Substitutions at the interface of a minibinder and an Ig-like domain-containing protein

The target is an Ig-like domain-containing protein from Rhodobacterales, or possibly one domain of it: MFKLFLTAAALALPTLATADVTPFKTPSGNIECYIGTGEGPPDLTCTIHQFSGTPNVPRPASCNGPWGHTYILLARGRVRMECGGPGGKNTAPGVDVAPYGVSADWGGISCHSARTGLRCQNADGHGFHLSRRNLGVF

The starting design is an 88-residue minibinder: MVSAREVEEAIRSAYEENENVVLHLDDGKIEVEVLGPRPERKLIVVKTRRGTYTYPPGPSALDEVYELIADADVTRIEVIPRAVYEVR

A model of the two together, with the target as the first chain:
Amino acid sequence: MFKLFLTAAALALPTLATADVTPFKTPSGNIECYIGTGEGPPDLTCTIHQFSGTPNVPRPASCNGPWGHTYILLARGRVRMECGGPGGKNTAPGVDVAPYGVSADWGGISCHSARTGLRCQNADGHGFHLSRRNLGVF
Amino acid sequence: MVSAREVEEAIRSAYEENENVVLHLDDGKIEVEVLGPRPERKLIVVKTRRGTYTYPPGPSALDEVYELIADADVTRIEVIPRAVYEVR
């Protein structure tokens, strides 16, 4: 999925779109994402496993678990965050790696992978930048 | 010891309610994660010591998960609600 959008293939076949959810990760594996496509606008859920920085979004009073690990982005609207820890890493073989310097666009959500972090945004310009030192929602 | 029926019921309920489940074993755990904000793309990811198993979206994935974990000796089920906050 991620690599298919990088090839600039303009061949638009009128296919029966099915829901599909594809994992991808940054080169270190510290940030793992699931991108949902088909049957409507895209959605993205990303988890950063380890960080030393402080999220720019303060912990809600009602969050009694770890804060700053999981970020949810729809094709429109503001970022959502989950209260709680990240769980284990995805150890499945063949999870796509988003190389540094590479971008992808899923028609409403785009991401850019860089040594400075993973930056994703939606059609409204809302999004996040995740790295070990900087956890920013915009 | 938790019965297989109790485990399956917990996983089905978590799938329906968008919750995660940790199945505790004597020597480890199995994490069952329900991913995706949209019902038509709801994904189950099962993380075990042997590896991570991802199933296509849809409720038929539950039968595959039940078979994957059928031989696990579960000692405790932990249900983890997913508390989601819109950033303002």
């Amino acid at each position: 999925m991620f690599k298919l959008f990088l090839t600039a293939a303009a061949l638009a076949l009128p296919t029966l779109a099915t829901a599909d959810v594809t994992p991808f990760k940054t080169p270190s594996g510290n940030i793992e994402c699931y991108i949902g496509t088909g049957e409507g606008p895209p959605d993205l859920t990303c988890t950063i496993h380890q960080f030393s920085g402080t999220p720019n979004v303060p912990r809600p009073a009602s969050c009694n678990g770890p804060w700053g690990h999981t970020y949810i982005l729809l094709a429109r609207g503001r970022v959502r965050m989950e209260c709680g820890g990240p769980g284990g890493k995805n150890t499945a073989p063949g999870v796509d790696v988003a190389p540094y310097g590479v971008s992808a666009d899923w028609g409403g959500i785009s991401c850019h992978s860089a040594r400075t972090g993973l930056r994703c945004q939606n059609a409204d310009g809302h999004g996040f930048h995740l790295s070990r030192r900087n956890l920013g929602v915009f | 010891m938790v019965s297989a029926r109790e485990v399956e019921e917990a996983i089905r309920s978590a799938y329906e309610e968008n919750e995660n489940v940790v199945l505790h074993l004597d020597d480890g755990k199995i994490e069952v994660e329900v991913l995706g904000p949209r019902p038509e793309r709801k994904l189950i990811v099962v993380k075990t010591r042997r590896g991570t198993y991802t199933y296509p979206p849809g409720p038929s994935a539950l039968d595959e998960v039940y078979e994957l974990i059928a031989d696990a000796d579960v000692t405790r089920i932990e249900v983890i609600p997913r508390a989601v906050y819109e950033v303002r």

The site is a patch of target strands bordered by loops. The strands present Val21, Tyr34, Thr45, Ile72 and Leu74 along with the acidic Asp43, and the binder meets them with strands 2 and 3 and the intervening loop. Binder strands 2 to 4 also reach the target loop from Gly87 to Ala92, while the binder's C-terminal segment pairs, backbone to backbone, with target Val79 to Cys83.

All structures and binding outcomes here are computed, not measured. Each trial modifies the best design so far, the template, which is replaced only by a variant predicted to bind better.

The first trial changes binder Tyr85 to Asn in strand 6. The tyrosine lies against target Pro60, Cys63 and Trp67, hydrogen-bonds to Ser62 and pairs its backbone with Met81. The thing to know about this substitution is that it greatly weakens the predicted interaction. The variant cannot be placed on the target with confidence. Asparagine could still offer backbone pairing, so the likely loss is the large ring resting against proline and tryptophan.

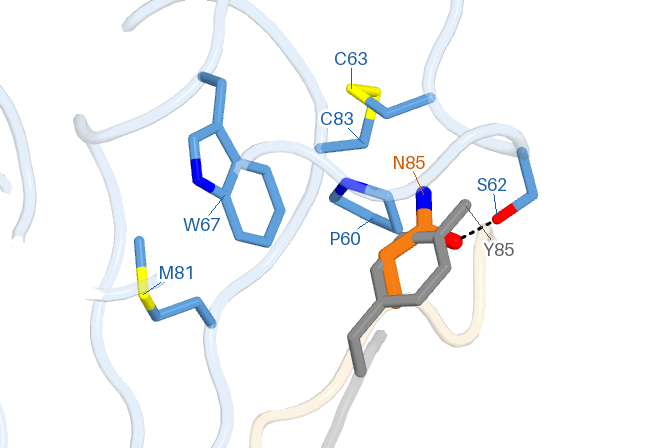
Binder Tyr85 to Asn, with the old side chain gray, the new one orange and target residues, including Pro60, Ser62, Cys63 and Trp67, blue. The close-ups each come from a single predicted structure, whose polar contacts are dashed; the discussion ignores those that don't recur across predictions.

Trial 2 changes binder Glu33 to Gln in strand 2, where the glutamate only grazes target Pro86, Gly87 and Gly88. Predicted engagement is comparable to the template's. The glutamine just brushes Pro86, suggesting that the charge at this peripheral position matters little.

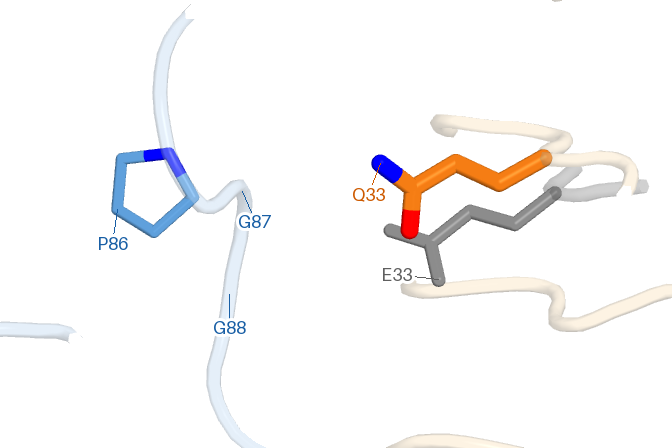
Binder Glu33 to Gln, with target Pro86, Gly87 and Gly88.

Trial 3 combines binder Thr54 to Gln in strand 4, Glu86 to Val in strand 6 and Arg88 to Gln at the C terminus. Thr54 has no persistent contact, Glu86 skims target Arg78 to Arg80, and Arg88 skims Arg78. Introduced together, these substitutions improve predicted binding, and the variant becomes the template.

Gln54 hydrogen-bonds to target Asn90 and rests on Ala92, Gln88 makes a backbone hydrogen bond to Arg78, and Val86 remains marginal. Elsewhere, binder Arg41 and Pro57 pick up target Asp20, while binder Pro37 loses Ile72 and Leu74. Longer reach at 54 could help, as could removing a positive charge beside target Arg78, but the trial does not separate the contributions.

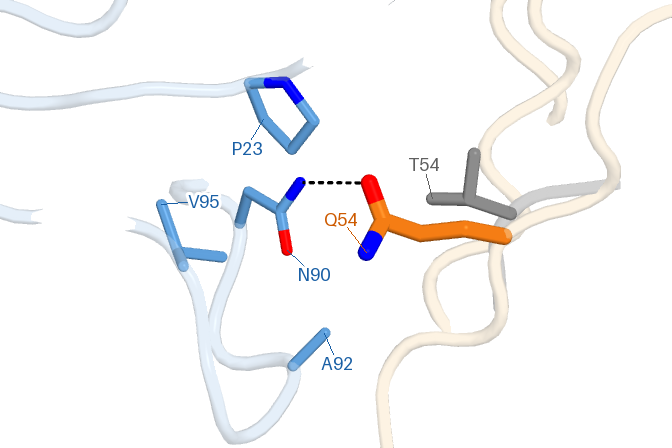
Binder Thr54 to Gln, with target Pro23, Asn90, Ala92 and Val95.

Trial 4 changes binder Arg38 to Lys in the loop after strand 2. The arginine hydrogen-bonds to the backbone of target Glu39. The effect on predicted binding, judged against the template, is a reduction. Lysine bonds to the backbone of target Pro41 instead. Since the charge is preserved, arginine's reach or its broad guanidinium group may be what suits this spot.

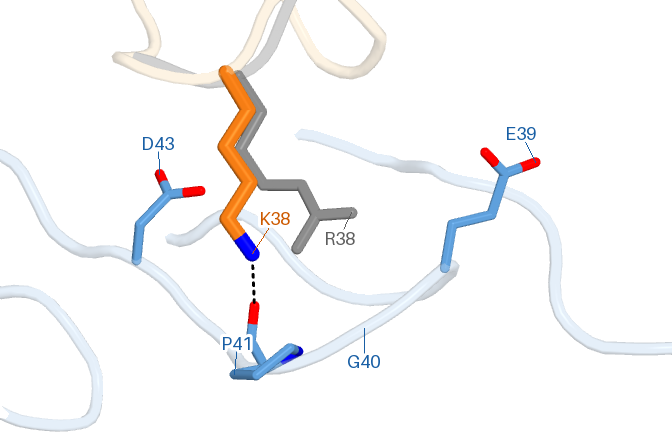
Binder Arg38 to Lys, with target Glu39, Gly40, Pro41 and Asp43.

Trial 5 changes binder Ala83 to Asp, just before strand 6, where the alanine pairs its backbone with target Cys83. This leaves the modelled interaction essentially alone. Aspartate keeps the pairing and adds some packing against Cys83. The position probably works through its main chain, which either residue supplies.

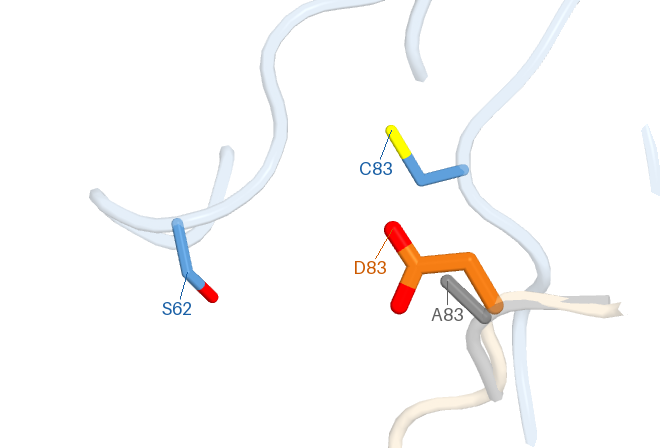
Binder Ala83 to Asp, with target Ser62 and Cys83.

Trial 6 changes binder Pro37 to Gln. In the template, this loop proline touches only target Asp43. Predicted engagement improves, and Gln37 is carried forward. It makes a backbone hydrogen bond to Asp43 and lies against Asp43, Ile72 and Leu74, recovering the packing lost in trial 3. Proline has no backbone NH to donate, so the gain plausibly comes from supplying one, together with a flexible side chain that reaches the hydrophobic pair.

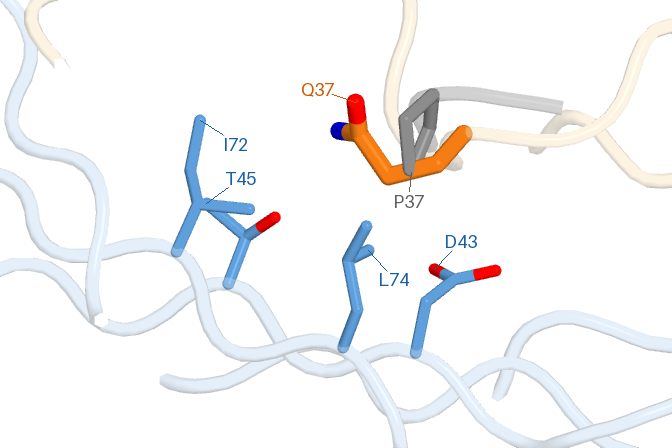
Binder Pro37 to Gln, with target Asp43, Thr45, Ile72 and Leu74.

Trial 7 changes binder Lys47 to Gln in strand 3. The lysine lies along target Gly88 and Lys89 and hydrogen-bonds to the Gly88 backbone. In this binder, the substitution has no appreciable effect on predicted binding. Glutamine bonds to the backbones of Gly88 and Lys89, so a neutral polar group seems to serve as well as a charged one.

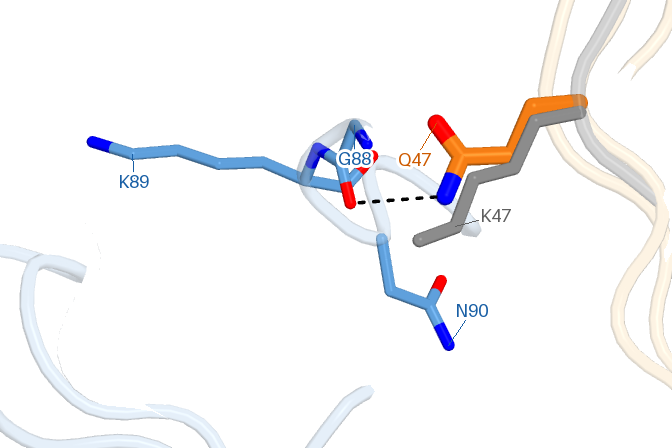
Binder Lys47 to Gln, with target Gly88, Lys89 and Asn90.

Trial 8 changes binder Arg38 to Asn. In the current template, the arginine makes only glancing contact with target Glu39 to Pro41 and Asp43. The effect on computed binding is a large reduction. The binder shifts on the target, Asn38 bonds to target Asp20, and binder Gln37 and Glu31 lose their holds on Asp43 and Gly88, respectively. Arginine's light contacts hardly explain this, though a long cation near acidic residues may help position the loop.

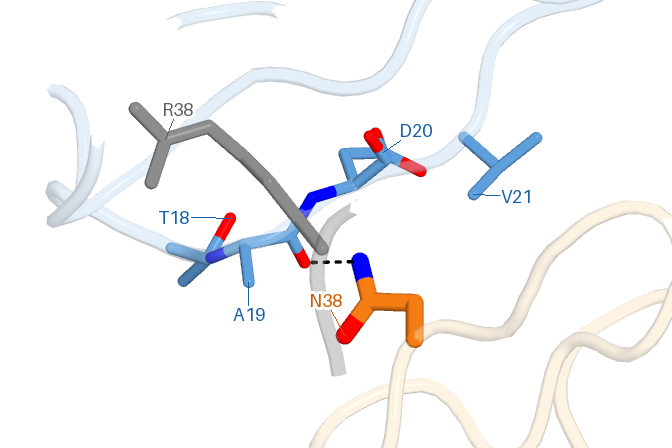
Binder Arg38 to Asn, with the old binder laid onto the new pose beside target Thr18, Ala19, Asp20 and Val21.

Trial 9 changes binder Gln37 to Phe, replacing the residue that bonds to target Asp43 and covers Ile72 and Leu74. This severely weakens the predicted interaction, and no reliable bound arrangement emerges. Phenylalanine has a backbone NH too, so that alone is not enough. Its rigid ring may be too bulky here, or a poor neighbor for the Asp43 carboxylate.

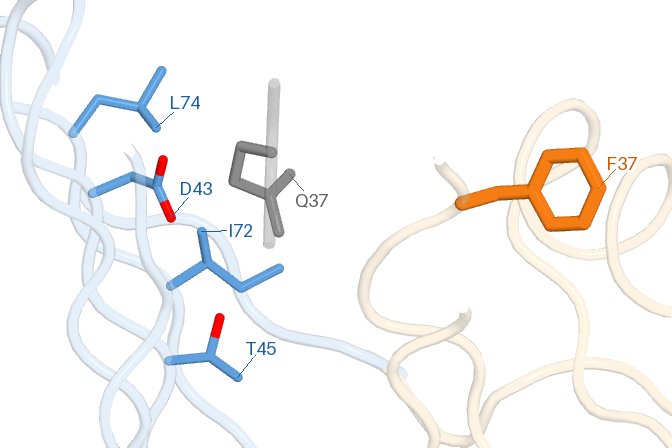
Binder Gln37 to Phe, with the variant laid onto the earlier design's pose beside target Asp43, Thr45, Ile72 and Leu74.

Trial 10 changes binder Thr52 to Leu in strand 4. The threonine sits against target Asn90 to Ala92 and hydrogen-bonds to the backbone and side chain of Thr91. Modelled engagement falls far below the template's. Leucine scarcely reaches the loop, and binder Glu31 and Lys47 lose their bonds to target Gly88. A small hydroxyl-bearing residue apparently keeps this whole loop close in a way that leucine cannot.

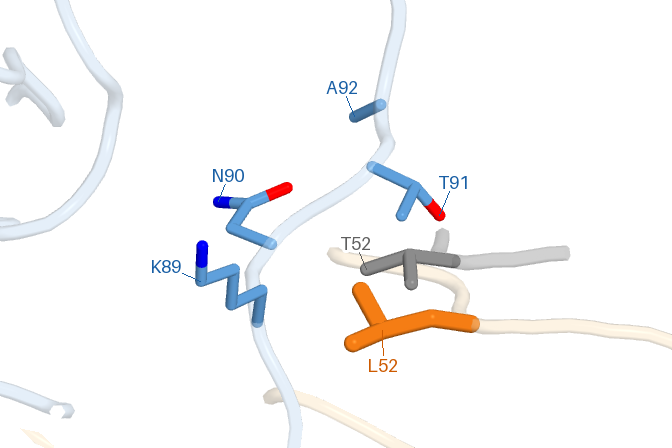
Binder Thr52 to Leu, with target Lys89, Asn90, Thr91 and Ala92.

Trial 11 changes binder Arg82 to Trp in the loop before strand 6, where the arginine forms a salt bridge with target Glu82. Once introduced, it makes little difference to predicted binding. Tryptophan lies against Glu82 and hydrogen-bonds to it, while some contacts elsewhere lapse, including binder Gln88 with target Arg78. The indole may compensate for the lost salt bridge.

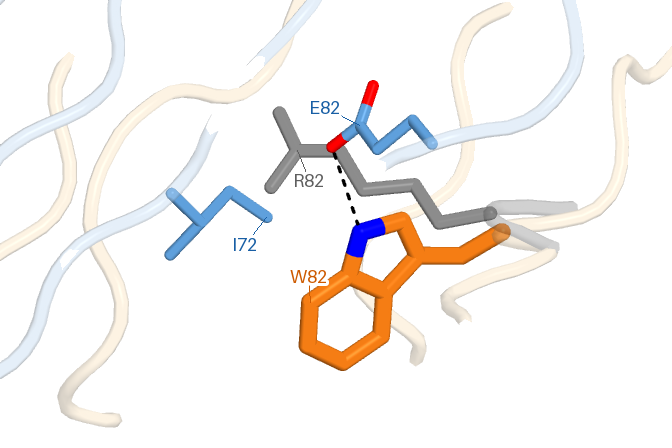
Binder Arg82 to Trp, with target Ile72 and Glu82.

Trial 12 changes binder Arg41 to Asn. This loop arginine contacts target Ala19, Asp20, Gly36 and Thr37, hydrogen-bonds to the backbones of Gly38 and Pro41, and forms a salt bridge with Asp43. Judged against the template, the result is a large loss of predicted binding. Asparagine reaches only Ala19 and Asp20. It presumably lacks the length and charge to engage the acid and the nearby carbonyls together.

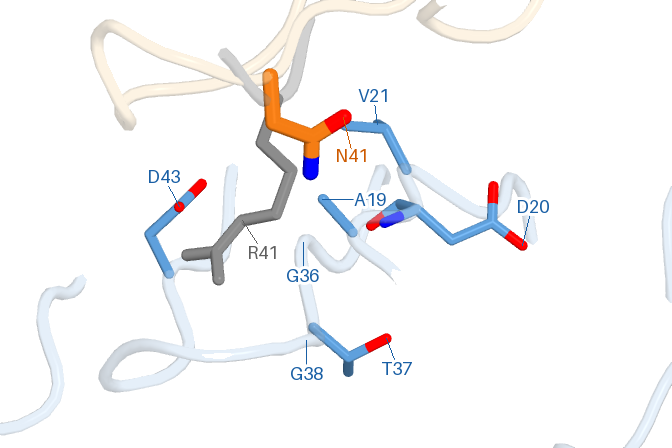
Binder Arg41 to Asn, with target residues including Asp20, Gly36, Thr37, Gly38 and Asp43.

Trial 13 changes binder Leu35 to Phe in strand 2, where the leucine rests on target Tyr34. This strengthens the predicted interaction, and Phe35 joins the template. The ring keeps Tyr34 and extends to Thr45, while binder Arg41 gains a bond to the target Gly40 backbone. A broader, flatter side chain probably covers this strand surface more fully.

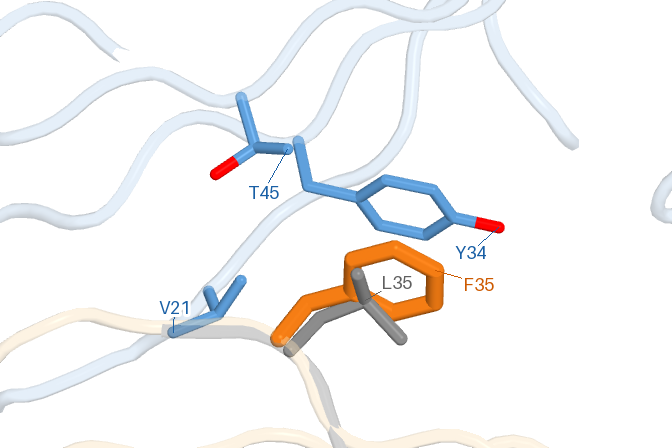
Binder Leu35 to Phe, with target Val21, Tyr34 and Thr45.

Trial 14 changes binder Lys47 to His, with the lysine still bonded to target Gly88 and touching Lys89. Computed engagement is comparable to the template's. Histidine touches Gly88 without the hydrogen bond, and binder Thr52 loses its bond to the target Thr91 backbone. Neither bond appears indispensable.

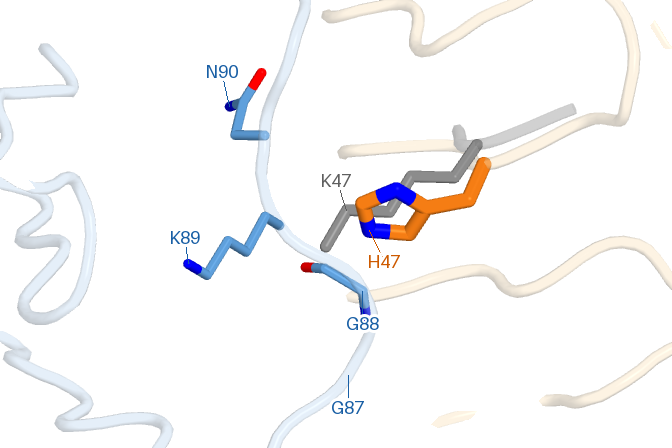
Binder Lys47 to His, with target Gly87, Gly88, Lys89 and Asn90.

Trial 15 combines binder Gly36 to Lys, Lys47 to Asn and Pro57 to Trp. Gly36 and Pro57 are in loops, the former grazing target Val21 and Asp43 and the latter resting on Asp20, while Lys47 holds Gly88 and Lys89. Together, the substitutions impair predicted binding. Asn47 keeps the Gly88 hydrogen bond, but neither Lys36 nor Trp57 finds a lasting partner, and binder Gln37 loses its bond to target Asp43. Replacing glycine may restrict the loop beside Gln37, though any of the substitutions could be responsible.

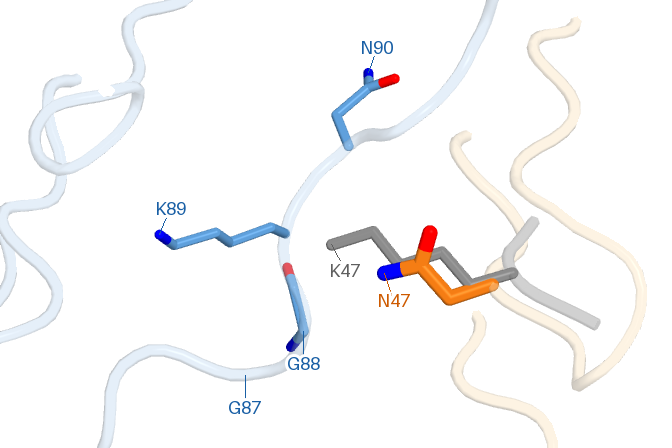
Binder Lys47 to Asn, with target Gly87, Gly88, Lys89 and Asn90.

Trial 16 changes binder Lys47 to Arg, again opposite target Gly88 and Lys89. The expected effect on binding is neutral. Arginine bonds to and touches Gly88, while binder Glu31 and Thr52 lose their bonds to the target backbone. As with glutamine and histidine, the position seems accommodating, with no advantage over lysine.

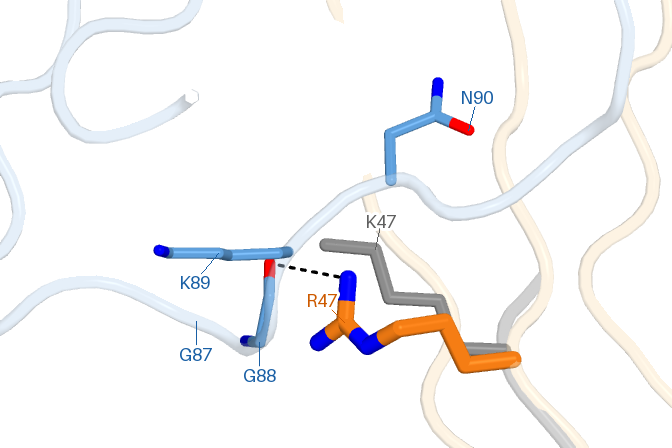
Binder Lys47 to Arg, with target Gly87, Gly88, Lys89 and Asn90.

Trial 17 changes binder Gln54 to His, where the glutamine bonds to target Asn90 and rests on Ala92. This leaves the predicted interaction much as it was. Histidine reproduces those contacts, probably because its ring nitrogens can stand in for the amide at a similar reach.

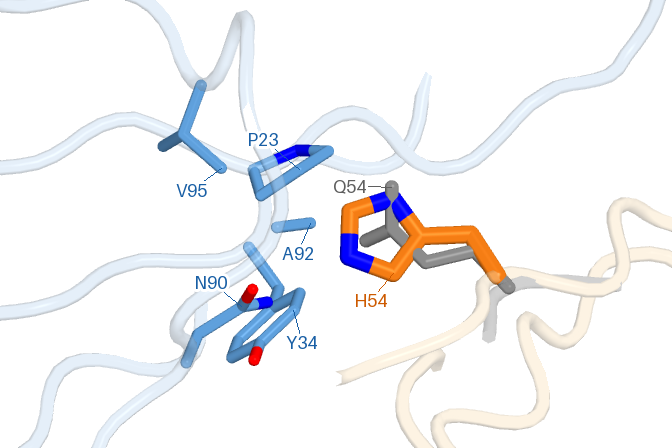
Binder Gln54 to His, with target residues including Tyr34, Asn90 and Ala92.

Trial 18 combines binder Arg41 to Thr, Leu43 to Tyr in strand 3 and Val84 to Tyr in strand 6. Arg41 engages target Asp43 and the preceding loop, Leu43 covers Val21 and Tyr34, and Val84 touches Arg80. Predicted engagement is greatly reduced. Thr41 touches Gly36 and hydrogen-bonds to Asp43, but the salt bridge and bonds to the loop backbone are gone. Tyr43 keeps leucine's partners, and Tyr84 moves to Ile72 and Glu82. Trial 12 makes the loss of arginine the leading suspect, without clearing either tyrosine.

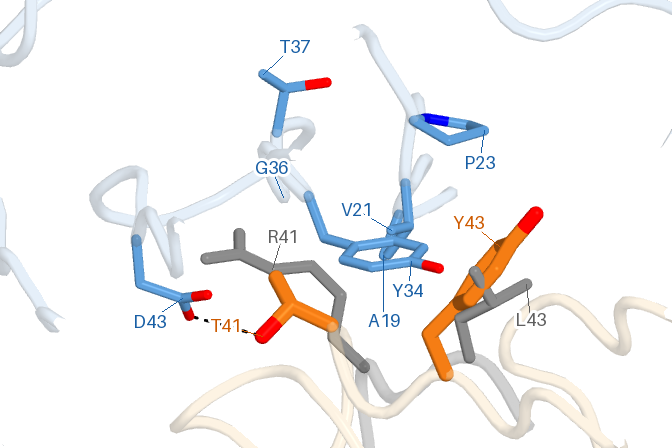
Binder Arg41 to Thr and Leu43 to Tyr, with target residues including Val21, Tyr34, Gly36 and Asp43.

Trial 19 combines binder Gln37 to Met, Leu43 to Phe and Val45 to Ile. Gln37 contacts target Asp43, Ile72 and Leu74, while on strand 3 Leu43 touches Val21 and shares Tyr34 with Val45. Introduced together, these sharply impair modelled binding. Met37 retains glutamine's contacts, Phe43 adds target Pro23, and Ile45 leaves Tyr34 for Asn90. Binder Thr52 loses its bond to the Thr91 backbone, and binder Tyr85 loses Cys63. Extra bulk may disturb the fit, but the contacts do not clearly explain so large a loss or single out a substitution.

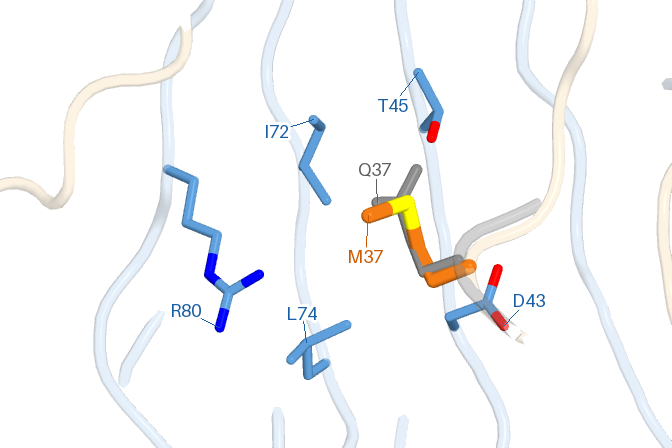
Binder Gln37 to Met, with target residues including Asp43, Ile72 and Leu74.

The best design is therefore the template from trial 13, carrying Leu35 to Phe, Pro37 to Gln, Thr54 to Gln, Glu86 to Val and Arg88 to Gln. It is predicted to bind far better than the start, with a confidently modelled interface.

Its sequence is: MVSAREVEEAIRSAYEENENVVLHLDDGKIEVEVFGQRPERKLIVVKTRRGTYQYPPGPSALDEVYELIADADVTRIEVIPRAVYVVQ

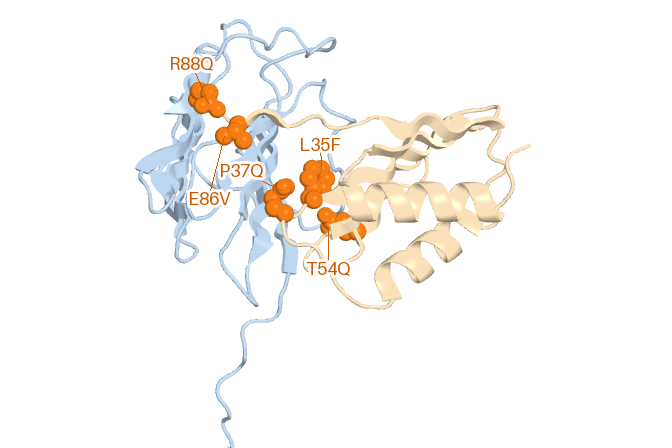
The final complex, with the target pale blue, the binder pale orange and side chains that differ from the start as orange spheres.

Around target Asp43, the predictions favor a binder loop with arginine at 41 for the acid and nearby backbone, arginine at 38, and glutamine at 37 reaching Ile72 and Leu74. They favor aromatic rings at binder 35, over target Tyr34 and Thr45, and at binder 85, against Pro60 and Trp67. The segment around Tyr85 pairs with the target backbone, with binder Val87, never varied, in a hydrophobic patch. Against the target's Gly87 to Ala92 loop, they favor threonine at binder 52 and accept glutamine or histidine at 54.

Binder positions 33, 47, 82 and 83 tolerate the single substitutions tried, without predicted gain. The predictions argue against shortening the arginines at 38 and 41, giving up the ring at 85, or putting phenylalanine at 37 or leucine at 52. Larger residues at 36, 43, 45, 57 and 84 also call for caution, although they were tested only in combinations.